# Mutating a minibinder against a Tissierellia phosphoesterase

The target is a phosphoesterase from Tissierellia.

Target sequence: MKIGIISDSHGAFGDFKKAYDFLEDADYILHLGDVLYHGPRNDLPDGYDPKSLAELIKNDDRFIFIKGNCDSEVDEMVTAKKIEDKYLLLEFDNFKFLLSHGHRKNINSEISGAESKGYDGFFYGHTHVKRLEKDKILVLNPGSTSIPKDCCKSFALYEDGTFYLYNLEDLSIIKLVKMAGEDE

Starting binder sequence: GLVDYALKRLASYGGNQLNDQINFMFSFIAFFRLDSSRSKAVKAMEKKAKKLYKLRGMDDEDEEQDNKELTEEEQKILDEIKEDFKKIIKQ

Backbone model:
């Protein structure tokens, strides 16, 4: 199973397209929210072209979305994709992952909640700060493809039990974490 | 049409749907009405939206959970944003 994980693209088509092309053979692409609109609190990202981004998304059936704080029903109109759920539980490779944009509540409370329910991981976005770690469960934030609040633009990939964070600019691996299935 | 849809939808939002209203208006402009001849008007709208969010003390963690009624000042700014929106989309 190969899954792309992207967040907080905010309408920056060129940056998104670079990650998208890298993910051409992925089975699914998860978008953790804030897909098209930059938001009144953010500067306009370089290469802002939400029409081209919406058209790319509309023509690809691999996308699964959760709603971010800058998303609206217009996003569903122009992409022809459903974006209503605040939380999404996905099961793949016998793992259960809880997805949220991360703008609703304290992130540590969300992680603790997922742990107590026996989920294998929690994915979120919103902060524009990448995170990939595993203590009791996997915690992933792919960062922003366009307007990072940390060192660099980024996205994530899951492939056959391993999570990767990629630097968008040079497509290098920033970090990887394996799910702990093989040494048991 | 699209303009009639947008005006009816905007009128249907409740007072506790501030963020949804703001996102709807700006997303609608971004896809259906934004061009170079209106960029100054949209920037003025964005400035008003930033002021409104600052007055409410909304940050990323509390945005979706804010159940406070709008103050008179906040409602006035929101009404100004809506009037700007209506002018932009009717062109």
């Amino acid at each position: 199973m190969k899954i792309g994980i992207i967040s907080d693209s905010h309408g920056a088509f060129g940056d998104f397209k670079k990650a998208y092309d890298f993910l051409e053979d992925a089975d699914y692409i998860l978008h953790l929210g804030d897909v098209l609109y930059h938001g009144p609190r953010n500067d306009l990202p370089d290469g802002y072209d939400p029409k081209s981004l919406a058209e790319l998304i509309k023509n690809d059936d691999r996308f699964i979305f959760i709603k971010g704080n800058c998303d609206s029903e217009v996003d569903e109109m122009v992409t022809a994709k459903k974006i209503e759920d605040k939380y999404l539980l996905l099961e793949f490779d016998n793992f259960k992952f809880l997805l949220s944009h991360g703008h609703r509540k304290n992130i540590n409370s969300e992680i603790s909640g997922a742990e107590s329910k026996g989920y294998d991981g929690f994915f979120y976005g919103h902060t524009h700060v990448k995170r990939l770690e595993k203590d009791k469960i996997l915690v992933l934030n792919p960062g922003s493809t366009s307007i990072p609040k940390d060192c660099c633009k980024s996205f994530a990939l899951y492939e056959d039990g391993t999570f990767y964070l990629y630097n968008l600019e040079d497509l290098s691996i920033i970090k990887l974490v394996k799910m702990a299935g093989e040494d048991e | 049409g699209l303009v009639d849809y947008a005006l009816k939808r905007l009128a249907s939002y409740g007072g506790n749907q501030l963020n949804d209203q703001i996102n709807f208006m700006f997303s609608f402009i971004a896809f259906f009405r934004l061009d170079s001849s209106r960029s100054k008007a949209v920037k003025a709208m964005e400035k008003k939206a930033k002021k409104l969010y600052k007055l409410r003390g909304m940050d990323d963690e509390d945005e979706e959970q804010d159940n406070k009624e709008l103050t008179e000042e906040e409602q006035k700014i929101l009404d100004e944003i809506k009037e700007d929106f209506k002018k932009i989309i009717k062109q």

All structures and binding outcomes described here are computed predictions, not experimental measurements.

1. Predicted result for E63D: a neutral change. The binder's loop residue E63 has no lasting contact with the target, and the shorter aspartate, with the same charge, only grazes target H103. The starting design remains the best design so far.

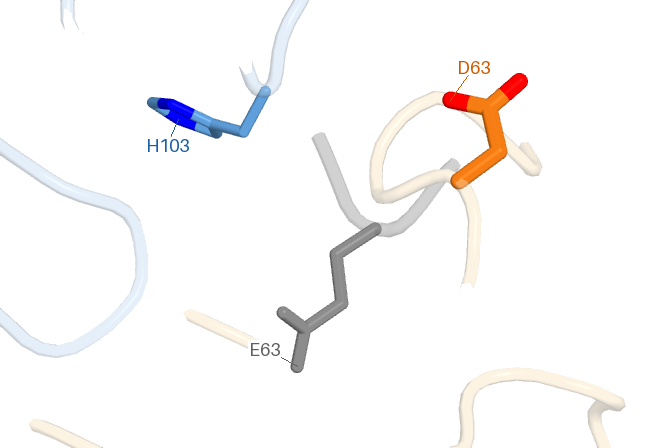
E63D near target H103, with the old binder overlaid on the new pose, the old side chain in gray, the new in orange and the target residue in blue. Dashes in these pictures mark polar contacts in a single prediction; only those that persist from model to model count as bonds in the text.

2. S27Y+A30Y, compared with the best design so far, is predicted to reduce affinity. On binder helix 2, S27 hydrogen-bonds to target S72 and rests against V74, while binder A30 skims target Y48, P50 and K51. The variant cannot be placed reliably on the target, perhaps because two large rings overcrowd this face. The pair is discarded.

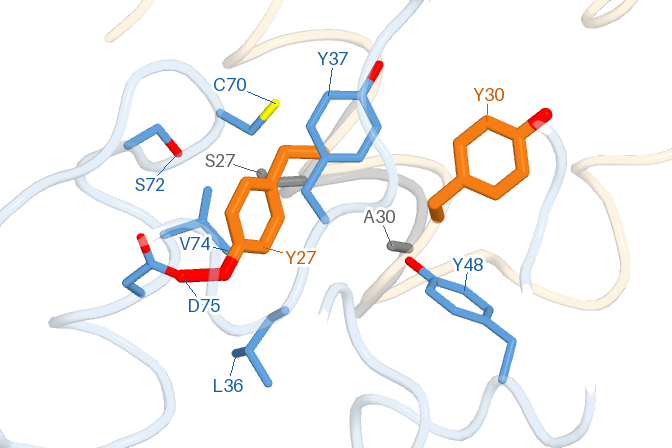
S27Y+A30Y among target residues including Y37, Y48, S72 and V74.

3. The Q65L mutation is expected to leave affinity about the same. Binder Q65, in a loop, brushes target R104, and leucine finds no steady partner, so little seems to be at stake. Q65 stays.

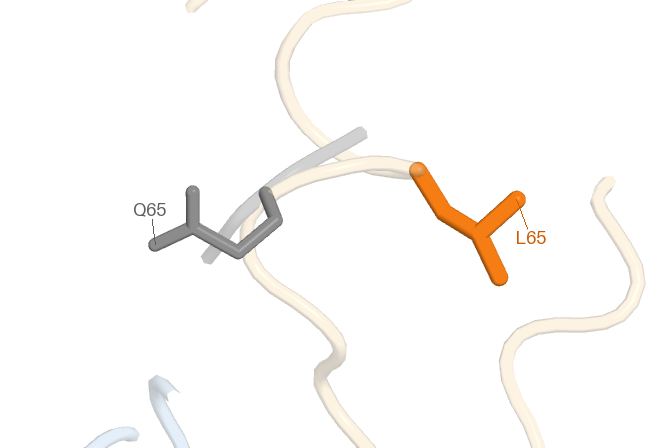
Q65L, with the old binder overlaid on the new pose and no target residue near enough to show.

4. In the modelled complex, F26Y is an affinity-neutral change. Either ring at this helix 2 position lies against target Y37, and the added hydroxyl makes no new contact. F26 is retained.

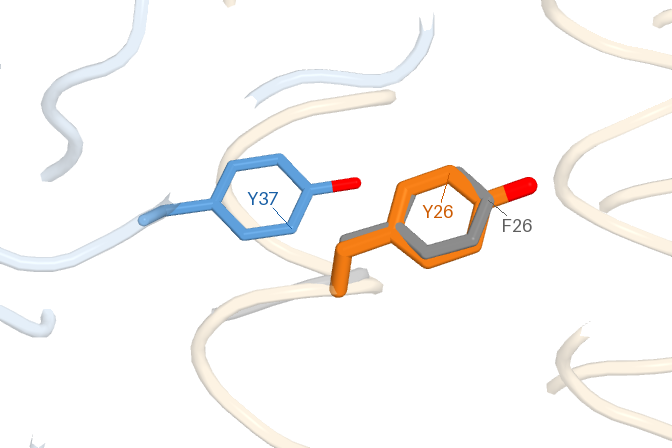
F26Y beside target Y37.

5. L34S+D59E appears to improve predicted binding. Binder L34 has no steady partner, whereas serine offers a hydroxyl that hydrogen-bonds to target K51. In another binder loop, residue 59 only grazes target R41 before and after. Binder I22 also settles against target P40, and binder E61 against target R41. Neither mutation is tested alone, and both are carried forward.

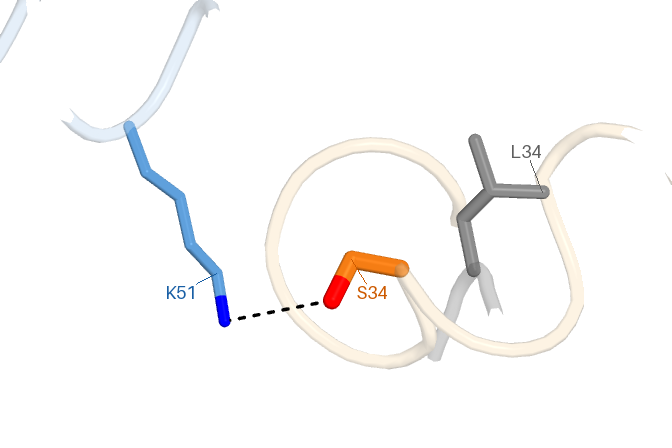
L34S beside target K51.

6. Predicted result for F31L: an improvement. On helix 2, F31 sits among target L36, P50, K51, A54, V74 and V78, and leucine keeps all but A54. Binder F32 now reaches target V74, and the hydrogen bond to target K51 passes from binder S34 to the backbone of binder R33. A smaller hydrophobic side chain may let the helix seat better on this largely nonpolar patch. L31 is kept.

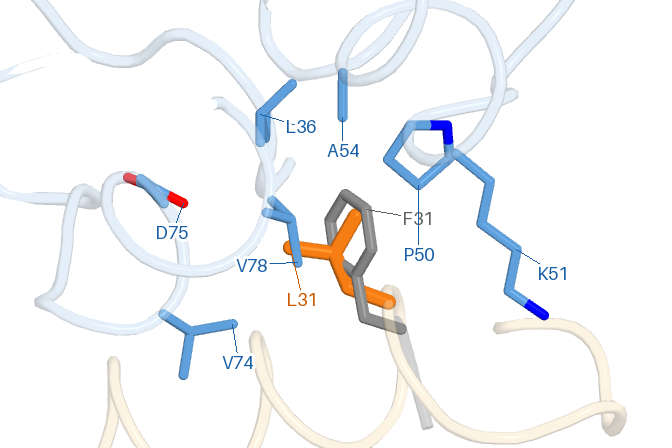
F31L among target residues including L36, P50, K51, A54, V74 and V78.

7. Y13R+F24R is predicted to reduce affinity sharply relative to the best design so far. Binder F24, on helix 2, lies against target E73 and V74, while binder loop residue Y13 only brushes E73 in this model. Arginines might seem to suit that glutamate, but no dependable binding arrangement emerges. Lost nonpolar packing is a possible cause, though the mutations cannot be judged separately. Both are dropped.

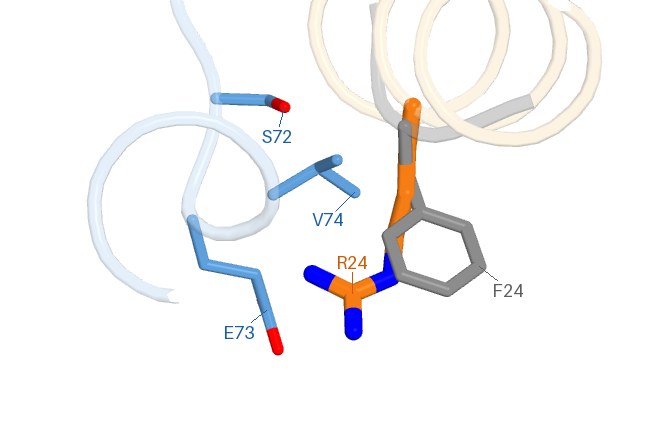
F24R near target S72, E73 and V74, with the variant overlaid on the earlier design's pose.

8. The F24D+Y53D mutations severely compromise computed affinity. Binder D24 still touches target V74 and hydrogen-bonds to the E73 backbone, but brings its negative charge close to that glutamate. On helix 3, D53 forms a salt bridge with target R41 but gives up the tyrosine's contact with target P40. Binder Y5 loses its bond to target E73, and binder L31 and F32 lose target V74. Repulsion and poorer packing probably outweigh the new polar contacts, and the pair is rejected.

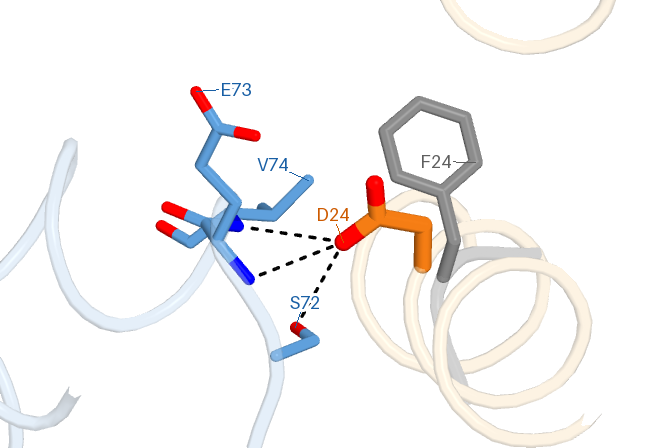
F24D beside target S72, E73 and V74.

9. For the modelled complex, N23H+F26D is a strongly affinity-reducing change. On helix 2, N23 hydrogen-bonds to the backbone of target N69 and touches C70, while binder F26 meets target Y37. The variant's placement is too uncertain to give contacts. Histidine may fit poorly where the amide did, or aspartate may be a poor substitute for the ring. Neither is kept.

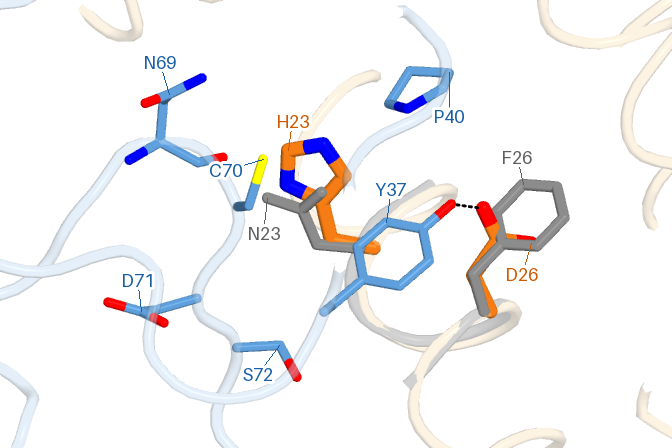
N23H+F26D with target residues including Y37, N69, C70 and D71.

10. I22V+N67D appears to have little effect on predicted binding. Valine, one carbon smaller, loosens the contact between helix 2 and target P40, and binder loop position 67 has no steady partner in either form. The bond from binder R33 to target K51 also disappears, without evident cost. The pair is not adopted.

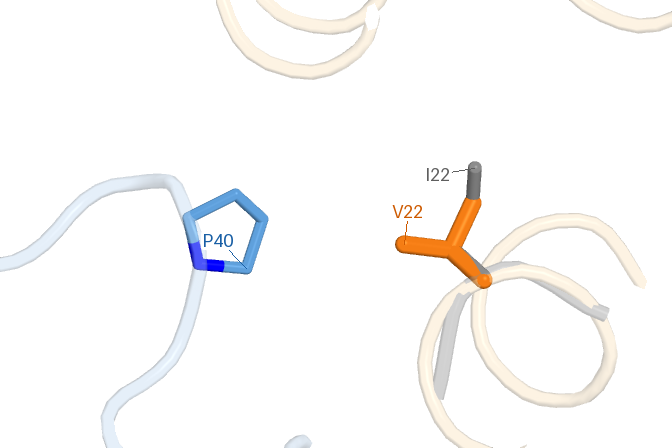
I22V beside target P40.

11. Predicted result for E61G+E63D: an improvement. Binder loop residue E61 lies against target R41 and hydrogen-bonds to N42, N69 and H126, but sits near the like charge of target D34. Glycine leaves only glancing contacts, and binder D63 touches target H103 less than E63 did. Relief of repulsion, or a more flexible loop, may outweigh these losses. E63D alone is neutral in trial 1, which points toward E61G, although the background differs. Both are carried forward.

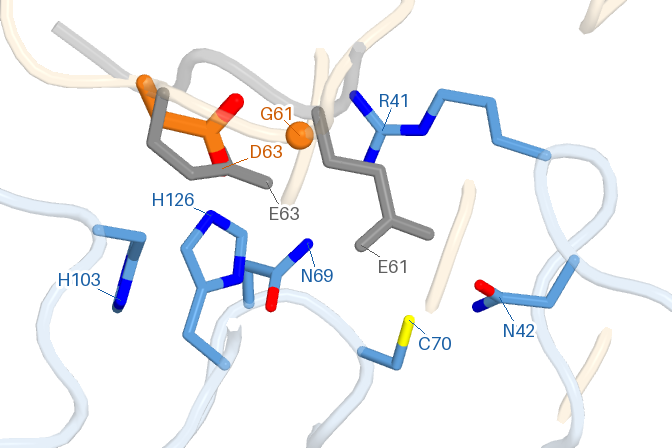
E61G+E63D with target residues including R41, N42, N69, H103 and H126.

12. D20A+E64V, compared with the best design so far, is predicted to lower affinity. D20 on helix 2 forms a salt bridge with target K67, and binder loop residue E64 leans on target R104. Neither replacement holds a contact, suggesting that acidic side chains suit these basic partners better. The pair is discarded.

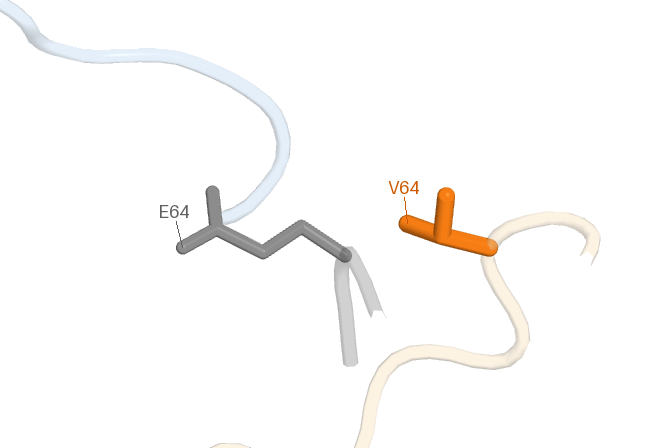
E64V, with the old binder overlaid on the new pose and no target residue within drawing range.

13. The E46L mutation compromises predicted affinity. On helix 3, E46 hydrogen-bonds to target H38, whereas leucine rests against H38 and P40. In this background, the packing and the contacts gained elsewhere apparently do not repay the lost bond. E46 stays.

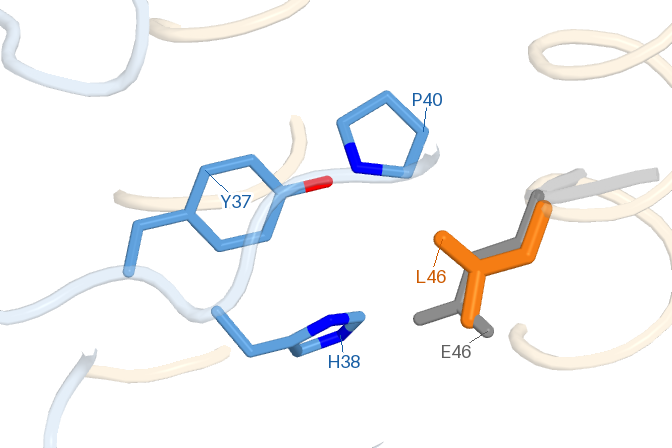
E46L beside target Y37, H38 and P40.

14. In the computed complex, A30D+F32E is an affinity-reducing change. On helix 2, D30 gains a hydrogen bond and packing with target Y48. However, binder F32 covers target V74, M77 and V78, and glutamate scarcely reaches the last two. A charged group probably suits that hydrophobic patch poorly, although its effect is not isolated. Neither mutation is kept.

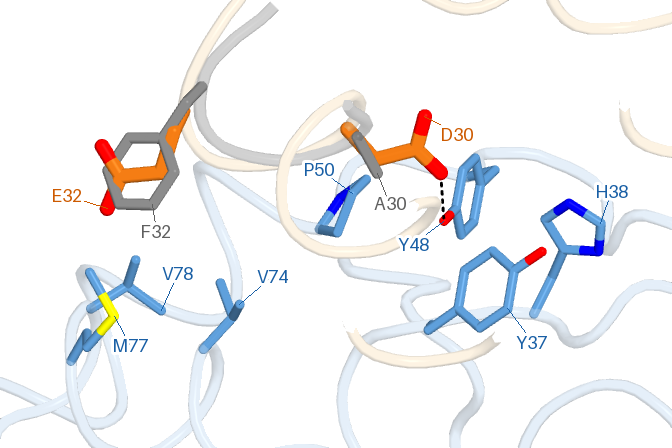
A30D+F32E with target residues including Y48, V74, M77 and V78.

15. Y13V appears to impair predicted binding. In the best design so far, this loop tyrosine hydrogen-bonds to target E73. Valine has neither the reach nor the hydroxyl and loses the contact, which plausibly explains the result. Y13 is retained.

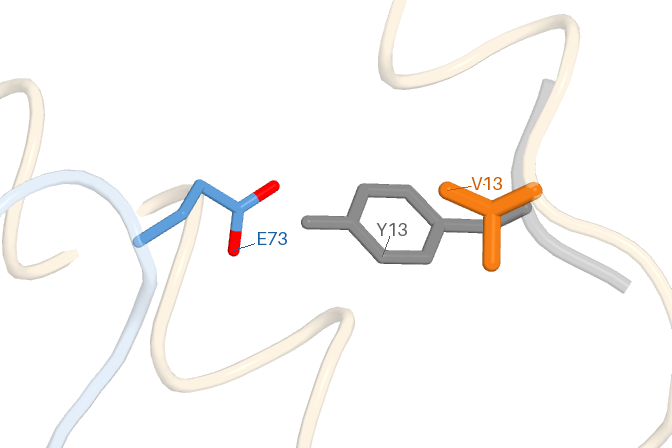
Y13V near target E73.

16. Predicted result for N19M+S37Y+D62S: an improvement. On helix 2, M19 trades hydrogen bonds to target R41 and N69 for packing against N69. Binder loop position 37, previously unengaged, now lays a ring against target L44 and Y48 and hydrogen-bonds to the Y48 backbone. Binder loop position 62 switches its hydrogen bond from target H126 to the H103 backbone. Binder D63 gains a salt bridge with target R104, while some contacts with target P40 and R41 are lost. The broader interface may explain the gain, but no single mutation can be credited. All three are carried forward.

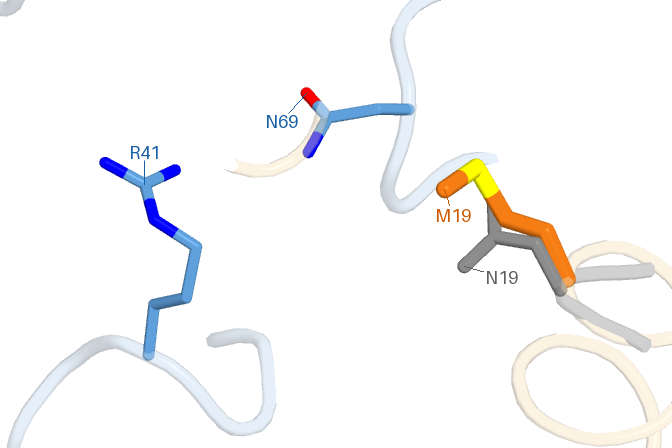
N19M beside target R41 and N69.

17. D20E+K40E+E46L, compared with the best design so far, is predicted to preserve affinity. Binder E20 keeps the salt bridge with target K67, and position 40 on helix 3 remains without a partner. L46 again replaces the hydrogen bond to target H38 with packing. This time binder Y37 gives up its bond to target Y48 to touch and hydrogen-bond with H38, which may offset the penalty seen in trial 13. The set is not adopted.

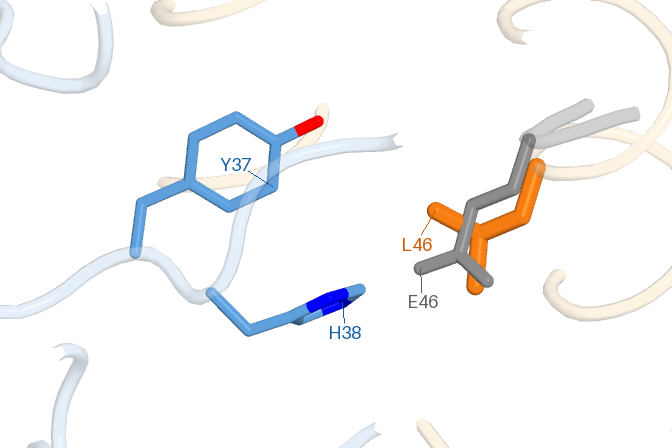
E46L beside target Y37 and H38.

The best design overall comes from trial 16 and carries N19M+F31L+L34S+S37Y+D59E+E61G+D62S+E63D. It is predicted to bind far better than the starting design, and its interface is modelled with confidence.

Final binder sequence: GLVDYALKRLASYGGNQLMDQINFMFSFIALFRSDSYRSKAVKAMEKKAKKLYKLRGMEDGSDEQDNKELTEEEQKILDEIKEDFKKIIKQ

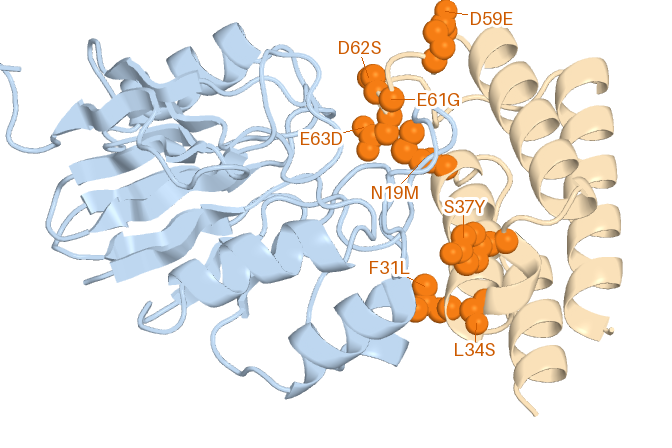
The whole final complex, with the target in pale blue, the binder in pale orange and side chains that differ from the start as orange spheres.

The predictions favor a binder whose helix 2 carries the interface. It presents hydrophobic F24, L31 and F32 to the patch around target V74, with leucine preferred over phenylalanine at 31, and an aromatic ring at 26 to target Y37. Polar binder residues complete the fit: an acid at 20 for target K67, N23 for the target backbone at N69 and D71, and a small S27 for target S72. Binder Y5, R9 and Y13 engage target E73, and target H38 seems to want a hydrogen-bond partner such as binder E46.

The favored combinations also include binder M19, S34 and Y37, and a loop at 59–64 that places small G61 and S62 among acidic residues along target R41, H103, R104 and H126. The predictions argue against shortening binder Y13 to valine. They also disfavor combinations that put charges at binder positions 24, 26, 32 or 53, place large rings at 27 and 30, or remove the acids at 20 and 64.